User: What surface of the target does the binder cover, and what are the starting sequences worth knowing for it?

Reply: The target is an N-acetyltransferase from Mycoplasmatota, and the binder, a nanobody, is modelled over several strands and their neighboring loops and helices. All structures and binding changes here are computed, and none is confirmed by measurement.

User: Residues are numbered sequentially along each chain, without an antibody scheme.

Target: MTDIIKTGNMFHIDSNDKTVAKITYFFEKDDVIVIDHTIVSPELRGQSIAKKLLNTVVEFARENNFKIIPVCSYAVAKLENNDEYSDILYQN

Starting binder: EVQLQASGGGLVQAGGSLRLSCAASRSISGLDFMGWYRQAPGKQRELVASINSDGRTYYPDSVKGRFAISRDNAENTVYLQMNSLKPEDTAVYYCNTKDDNVEDFWGQGTQVTVSS

Modelled complex:
């Protein structure tokens, strides 16, 4: 069982009081967020943790009518040029 | 673990230019992300430039066209060229990479002050 917790502009997973995976963002504009980090510790790899974190940010953006600018390589690879996310990808 | 040291800040008049340097403790050729952030008093830290391992760059609208990031893998250094500086650019500037581990390492920043 993996609990994703939000602290400020970070969605993260903790184990033994340490953050072991996270995705972070910041606002470029009031309704535009930039995903700048997606990090998963090696012990969690192979469990789709980065995908779960990204999906959480995507849901957050949809719920709040935010657009996303993907900057980190994982977010770029999954969101750009993907019609599934055309509703929340920032254009220009 | 990569240790980063930012330098090159200072006092400059509006319309002027500065070039910031970020020296890394080891080779940066394998790092996927190198970014410059800034934090003004009372504001959250914001990304102002980044460059990925494939050379892709990002700039927010507030600095686009004025700031340019580059990396020199042979010197293990990332640069931020800041042109047409405005008083709103006044902040402490930090460089960062995320590719080594989950913990953020921010290091010391360098103060940039732009007078009107």

Should the binder edits Ser50Lys and Arg56Gln in CDR2, with Lys98Tyr in CDR3, be considered a gain of binding?

Reply: The starting binder has no reliable placement, so the old residues have no assignable contacts. This mutant is predicted to lose binding. It also remains unplaced, leaving the loss unexplained.

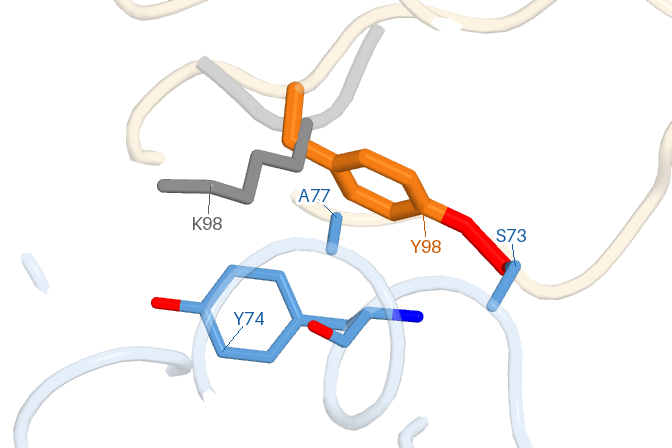
Lys98Tyr near target Ser73, Tyr74 and Ala77, with the old side chain gray, the new one orange and target residues blue. These views use one predicted model apiece and draw its polar contacts as dashes; the text goes by what most predictions agree on, which may be fewer bonds.

User: Are Ser50Asp, Tyr58Lys and Asn96His, spanning CDR2 and CDR3, likely to reinforce the interaction?

Reply: Again, the old contacts are unknown. The interaction is likely undermined. No dependable pose emerges, and no single edit can be blamed.

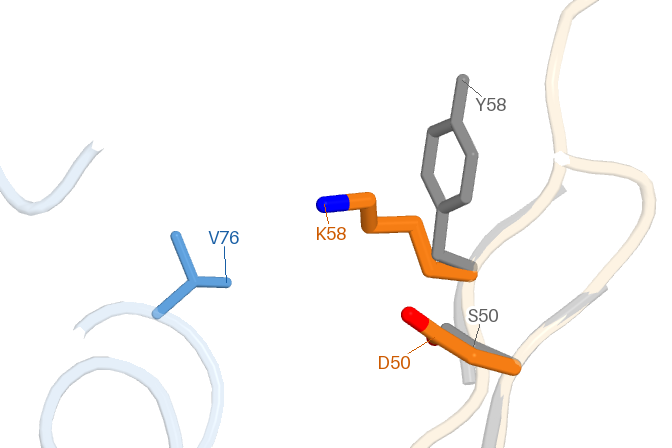
Tyr58Lys and Ser50Asp, with target Val76.

User: Do Met34Leu in CDR1, with Lys98Ala and Asp100Phe in CDR3, leave affinity intact?

Reply: Their starting contacts are equally uncertain. Predicted affinity actually increases, and this mutant becomes the parent sequence, the basis for further edits. Ala98 rests against target His37 and Ile39, Phe100 grazes Ile39, Ser41 and Pro42, and Leu34 makes no lasting contact. Replacing two charges with nonpolar groups may suit this strand, though the edits share the credit.

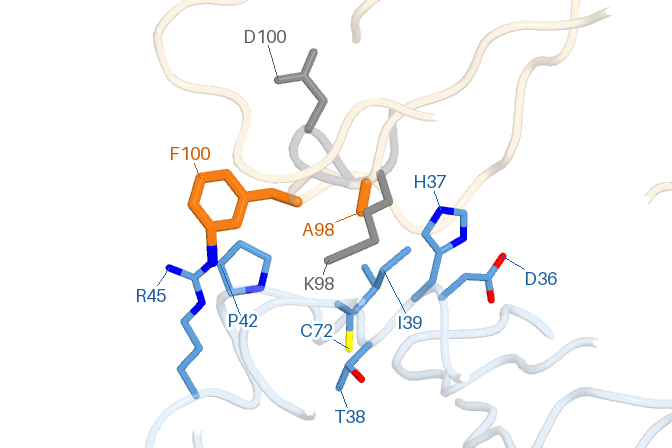
Asp100Phe and Lys98Ala, with target His37, Ile39 and Pro42.

User: Binder Tyr58 hydrogen-bonds to target Glu28 and lies against Val34, Ile69 and Val71. What does Tyr58Val do to engagement?

Reply: Engagement is probably much weaker. The pose becomes uncertain, plausibly because valine has neither the ring's reach nor its hydroxyl.

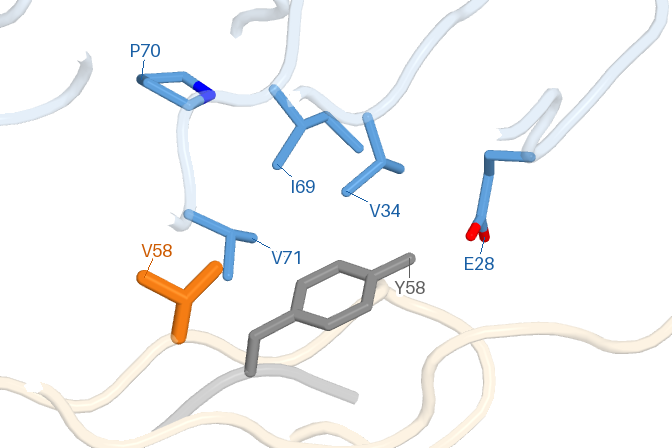
Tyr58Val, with target Glu28, Val34, Ile69 and Val71.

User: Binder Arg56 leans on target Val76 and forms a salt bridge with Glu80. How would Arg56Tyr fare?

Reply: Likely far worse than the parent sequence. The model cannot place it reliably. Tyrosine cannot form the salt bridge, which may be part of the reason.

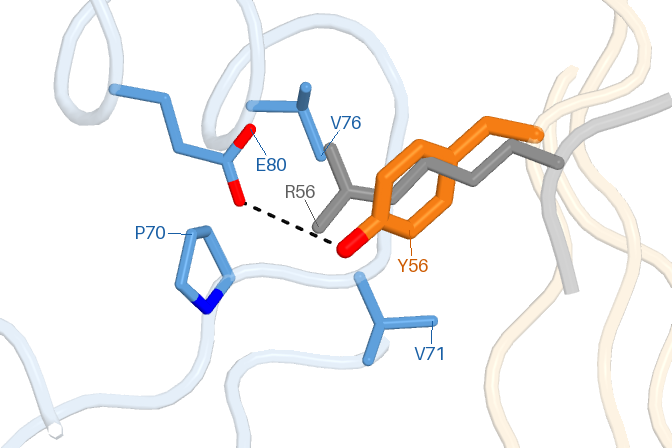
Arg56Tyr, with target Val76 and Glu80.

User: Binder Ser50 only brushes target Val71. Should Ser50Phe be considered a gain-of-binding mutant?

Reply: No, it is predicted to lose much of its binding. No clear pose survives, suggesting too little room for a larger side chain.

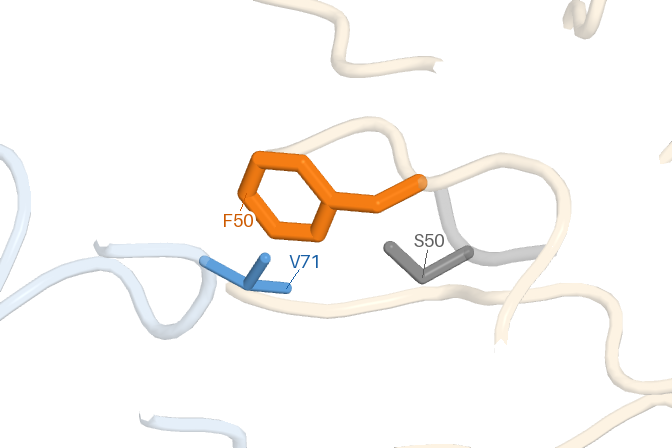
Ser50Phe, with target Val71.

User: Back at binder Tyr58, with its Glu28 bond and nonpolar contacts, is Tyr58Asp likely to reinforce the interaction?

Reply: No, it is likely to undermine it severely. The placement is unresolved. Aspartate presumably gives up the ring's packing while bringing a negative charge near target Glu28.

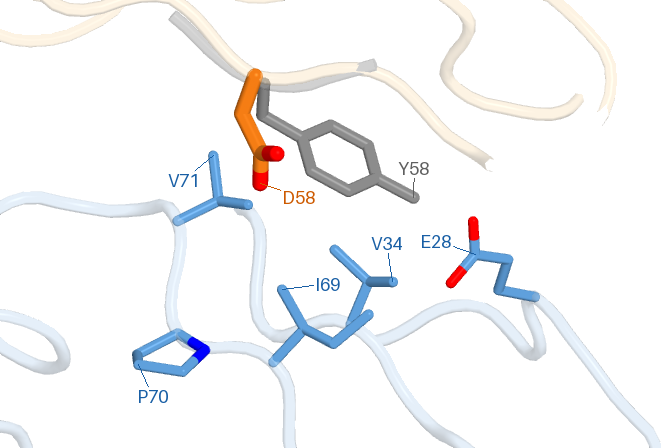
Tyr58Asp overlaid on the parent pose, with target Glu28, Val34, Ile69 and Val71.

User: Binder Phe33 in CDR1 sits against target His37 and Val71. Does Phe33Leu leave affinity intact?

Reply: No, predicted affinity drops sharply. The mutant has no trustworthy pose. Leucine is also hydrophobic, so the ring's size and flatness probably matter.

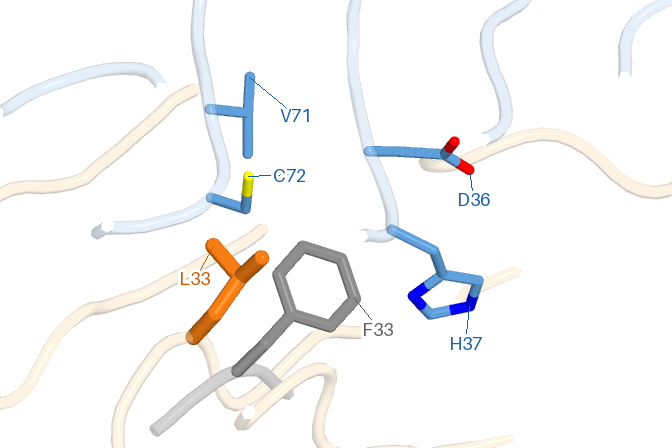
Phe33Leu, with target His37 and Val71.

User: What does Arg56Lys mean for engagement, given the arginine's contacts with target Val76 and Glu80?

Reply: Probably much weaker engagement. The pose is again unreliable, although the charge is kept. Arginine's longer reach and broad guanidinium group may be needed to meet both residues.

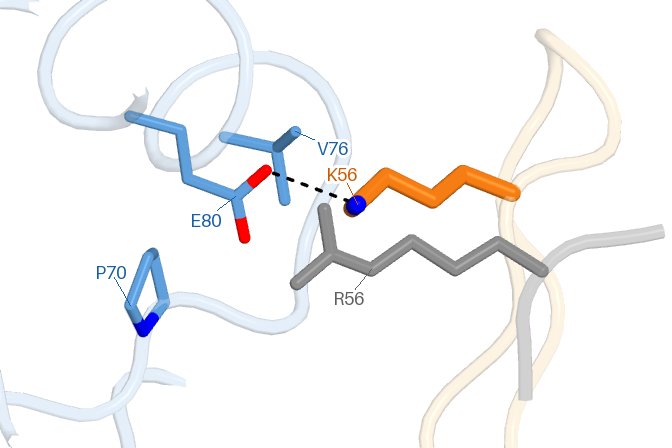
Arg56Lys, with target Val76 and Glu80.

User: Binder Asn52 in CDR2 hydrogen-bonds to target Ser73 and the backbone of Val71. How would Asn52Leu fare?

Reply: Likely better, and it becomes the parent sequence. Leu52 nestles against Ser73 with neither hydrogen bond. A similarly sized nonpolar group may fit well while costing less to strip of water.

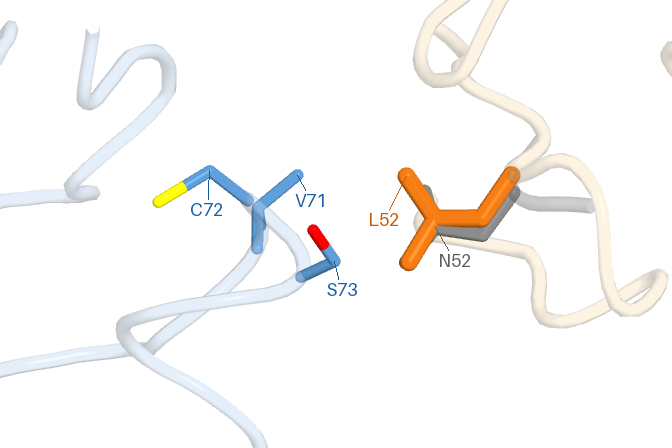
Asn52Leu, with target Val71, Cys72 and Ser73.

User: Binder Val102 in CDR3 skims target Ile39. Should Val102Asn count as a gain of binding?

Reply: Yes, a gain is predicted, and the edit is kept. Asn102 also just skims Ile39, but binder Phe100 now presses against target Val40. The benefit may be indirect, through the loop's shape.

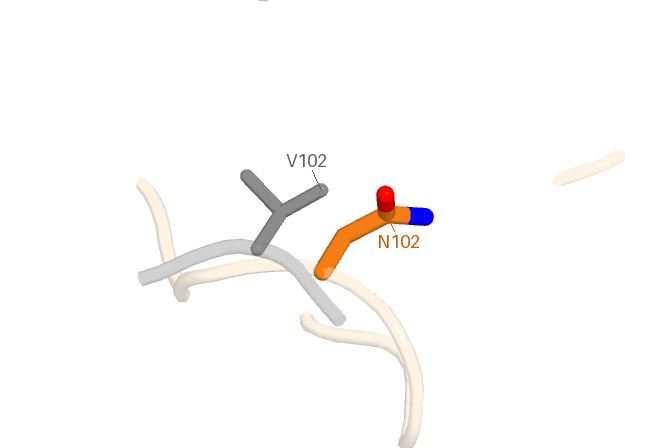
Val102Asn, with no target residue close enough to draw.

User: Binder Leu52 rests on target Ser73. Is Leu52Phe likely to reinforce the interaction?

Reply: No, it is likely to undermine it badly. The placement becomes doubtful, perhaps because a site that takes asparagine or leucine cannot hold a ring.

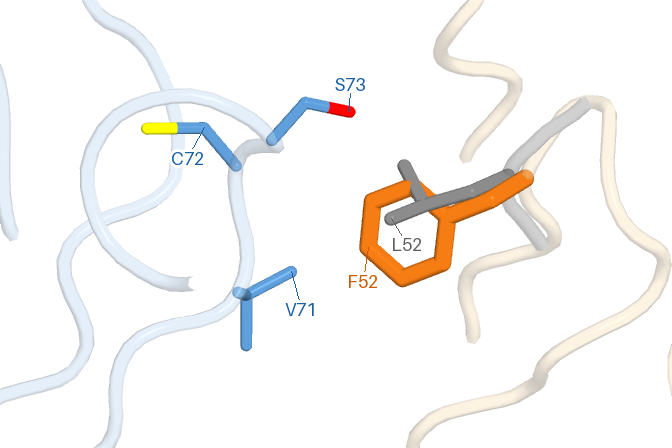
Leu52Phe overlaid on the parent pose, with target Val71, Cys72 and Ser73.

User: Binder Leu31 in CDR1 and Asp54 in CDR2 make no persistent target contact. Do Leu31Phe and Asp54Asn leave affinity intact?

Reply: Predicted affinity actually increases, and both are carried forward. Neither new residue holds a contact, but binder Phe33 regains its packing against target Val71. The loops may settle differently, though which edit matters is unknown.

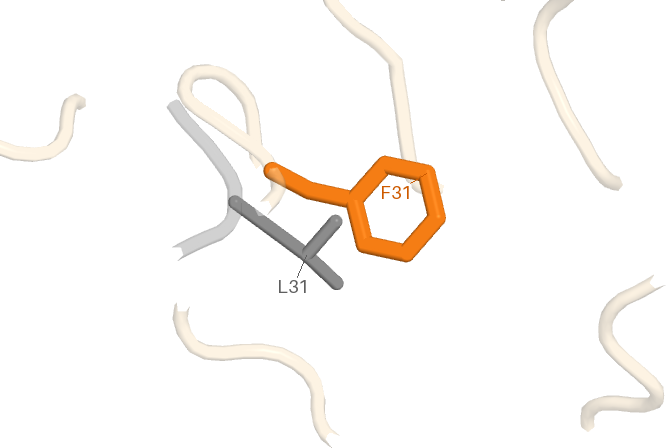
Leu31Phe, with no target residue close enough to draw.

User: Binder Glu103 in CDR3 lightly touches target Ile39. What does Glu103Gly do to engagement?

Reply: Engagement is probably stronger, making this the parent sequence. Gly103 still grazes Ile39, while binder Leu52 and Asp104 lose their packing on target Ser73 and His37, respectively. These contacts do not explain the gain; removing a charge or freeing the backbone might.

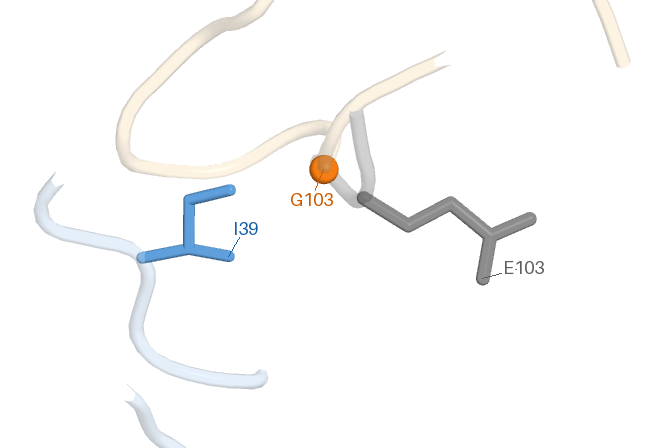
Glu103Gly, with target Ile39.

User: Binder Asn101 in CDR3 hydrogen-bonds to target Arg45. How would Asn101Ser fare?

Reply: Likely on par, so the parent sequence stays. Ser101 loses that bond and brushes target Val40 and Pro42, while binder Tyr37 gains packing against target Asp36. The bond seems dispensable, or its loss is offset.

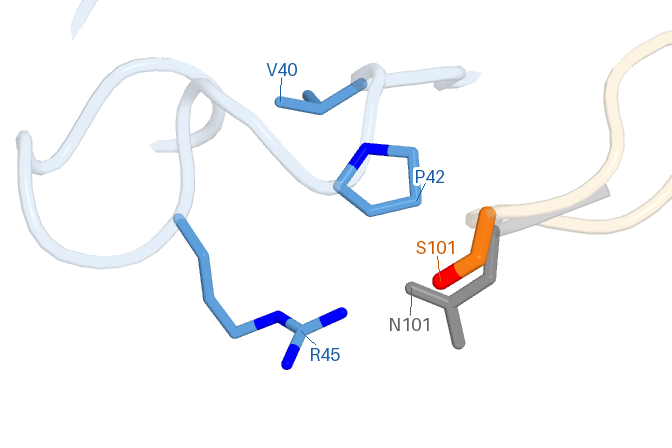
Asn101Ser, with target Val40, Pro42 and Arg45.

User: Binder Tyr58 now touches target Phe26 as well as Val34, Ile69, Val71 and Glu28. Binder Asp104 in CDR3 forms a salt bridge with target Lys22 and lies against Ile39. Should Tyr58Trp with Asp104Arg count as a gain of binding?

Reply: No, a large loss is predicted. Trp58 keeps the nonpolar contacts but loses the Glu28 bond, and Arg104 switches to a salt bridge with target Asp36 and packing against His37. Binder Leu52 regains target Ser73, but binder Asp32, Phe33 and Gln44 lose their contacts with Ser73, His37 and Asn9, respectively. The binder may be shifting, and either edit could be responsible.

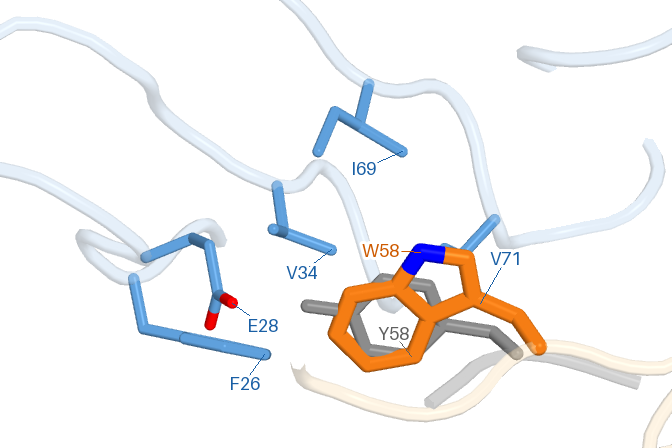
Tyr58Trp, with target Phe26, Glu28, Val34, Ile69 and Val71.

User: Which design is best overall?

Reply: The one carrying Leu31Phe, Met34Leu, Asn52Leu, Asp54Asn, Lys98Ala, Asp100Phe, Val102Asn and Glu103Gly. It is predicted to bind far better than the start, with a confidently modelled interface.

Final binder: EVQLQASGGGLVQAGGSLRLSCAASRSISGFDFLGWYRQAPGKQRELVASILSNGRTYYPDSVKGRFAISRDNAENTVYLQMNSLKPEDTAVYYCNTADFNNGDFWGQGTQVTVSS

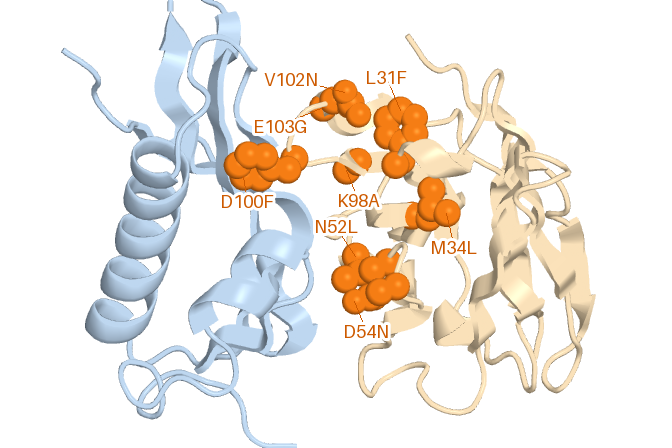
The final complex, with the target pale blue, the binder pale orange and the changed side chains as orange spheres.

User: What does this target want from a binder?

Reply: The predictions favor two aromatic anchors: binder Tyr58, covering target Phe26, Val34, Ile69 and Val71 while bonding to Glu28, and binder Phe33, against target His37 and Val71. They also favor arginine at binder position 56, reaching target Val76 and Glu80, a small residue at 50 and a medium-sized nonpolar one at 52.

In CDR3, the favored design puts a small Ala98 against target His37. Its Phe100 packs against target Thr38, Val40, Ala50 and Tyr74 and pairs with the Val40 backbone, and its Asp104 meets target Lys22. These residues are never tested singly, whereas asparagine at 102 and glycine at 103 each help alone. The binder's framework contributes too, with Tyr37 bonding to target Asp36 and His37, Leu47 on Phe26, and Asp61 pairing with Lys29.

The predictions argue against rings at binder positions 50 and 52, against shrinking either aromatic anchor, and against replacing Arg56, even with lysine.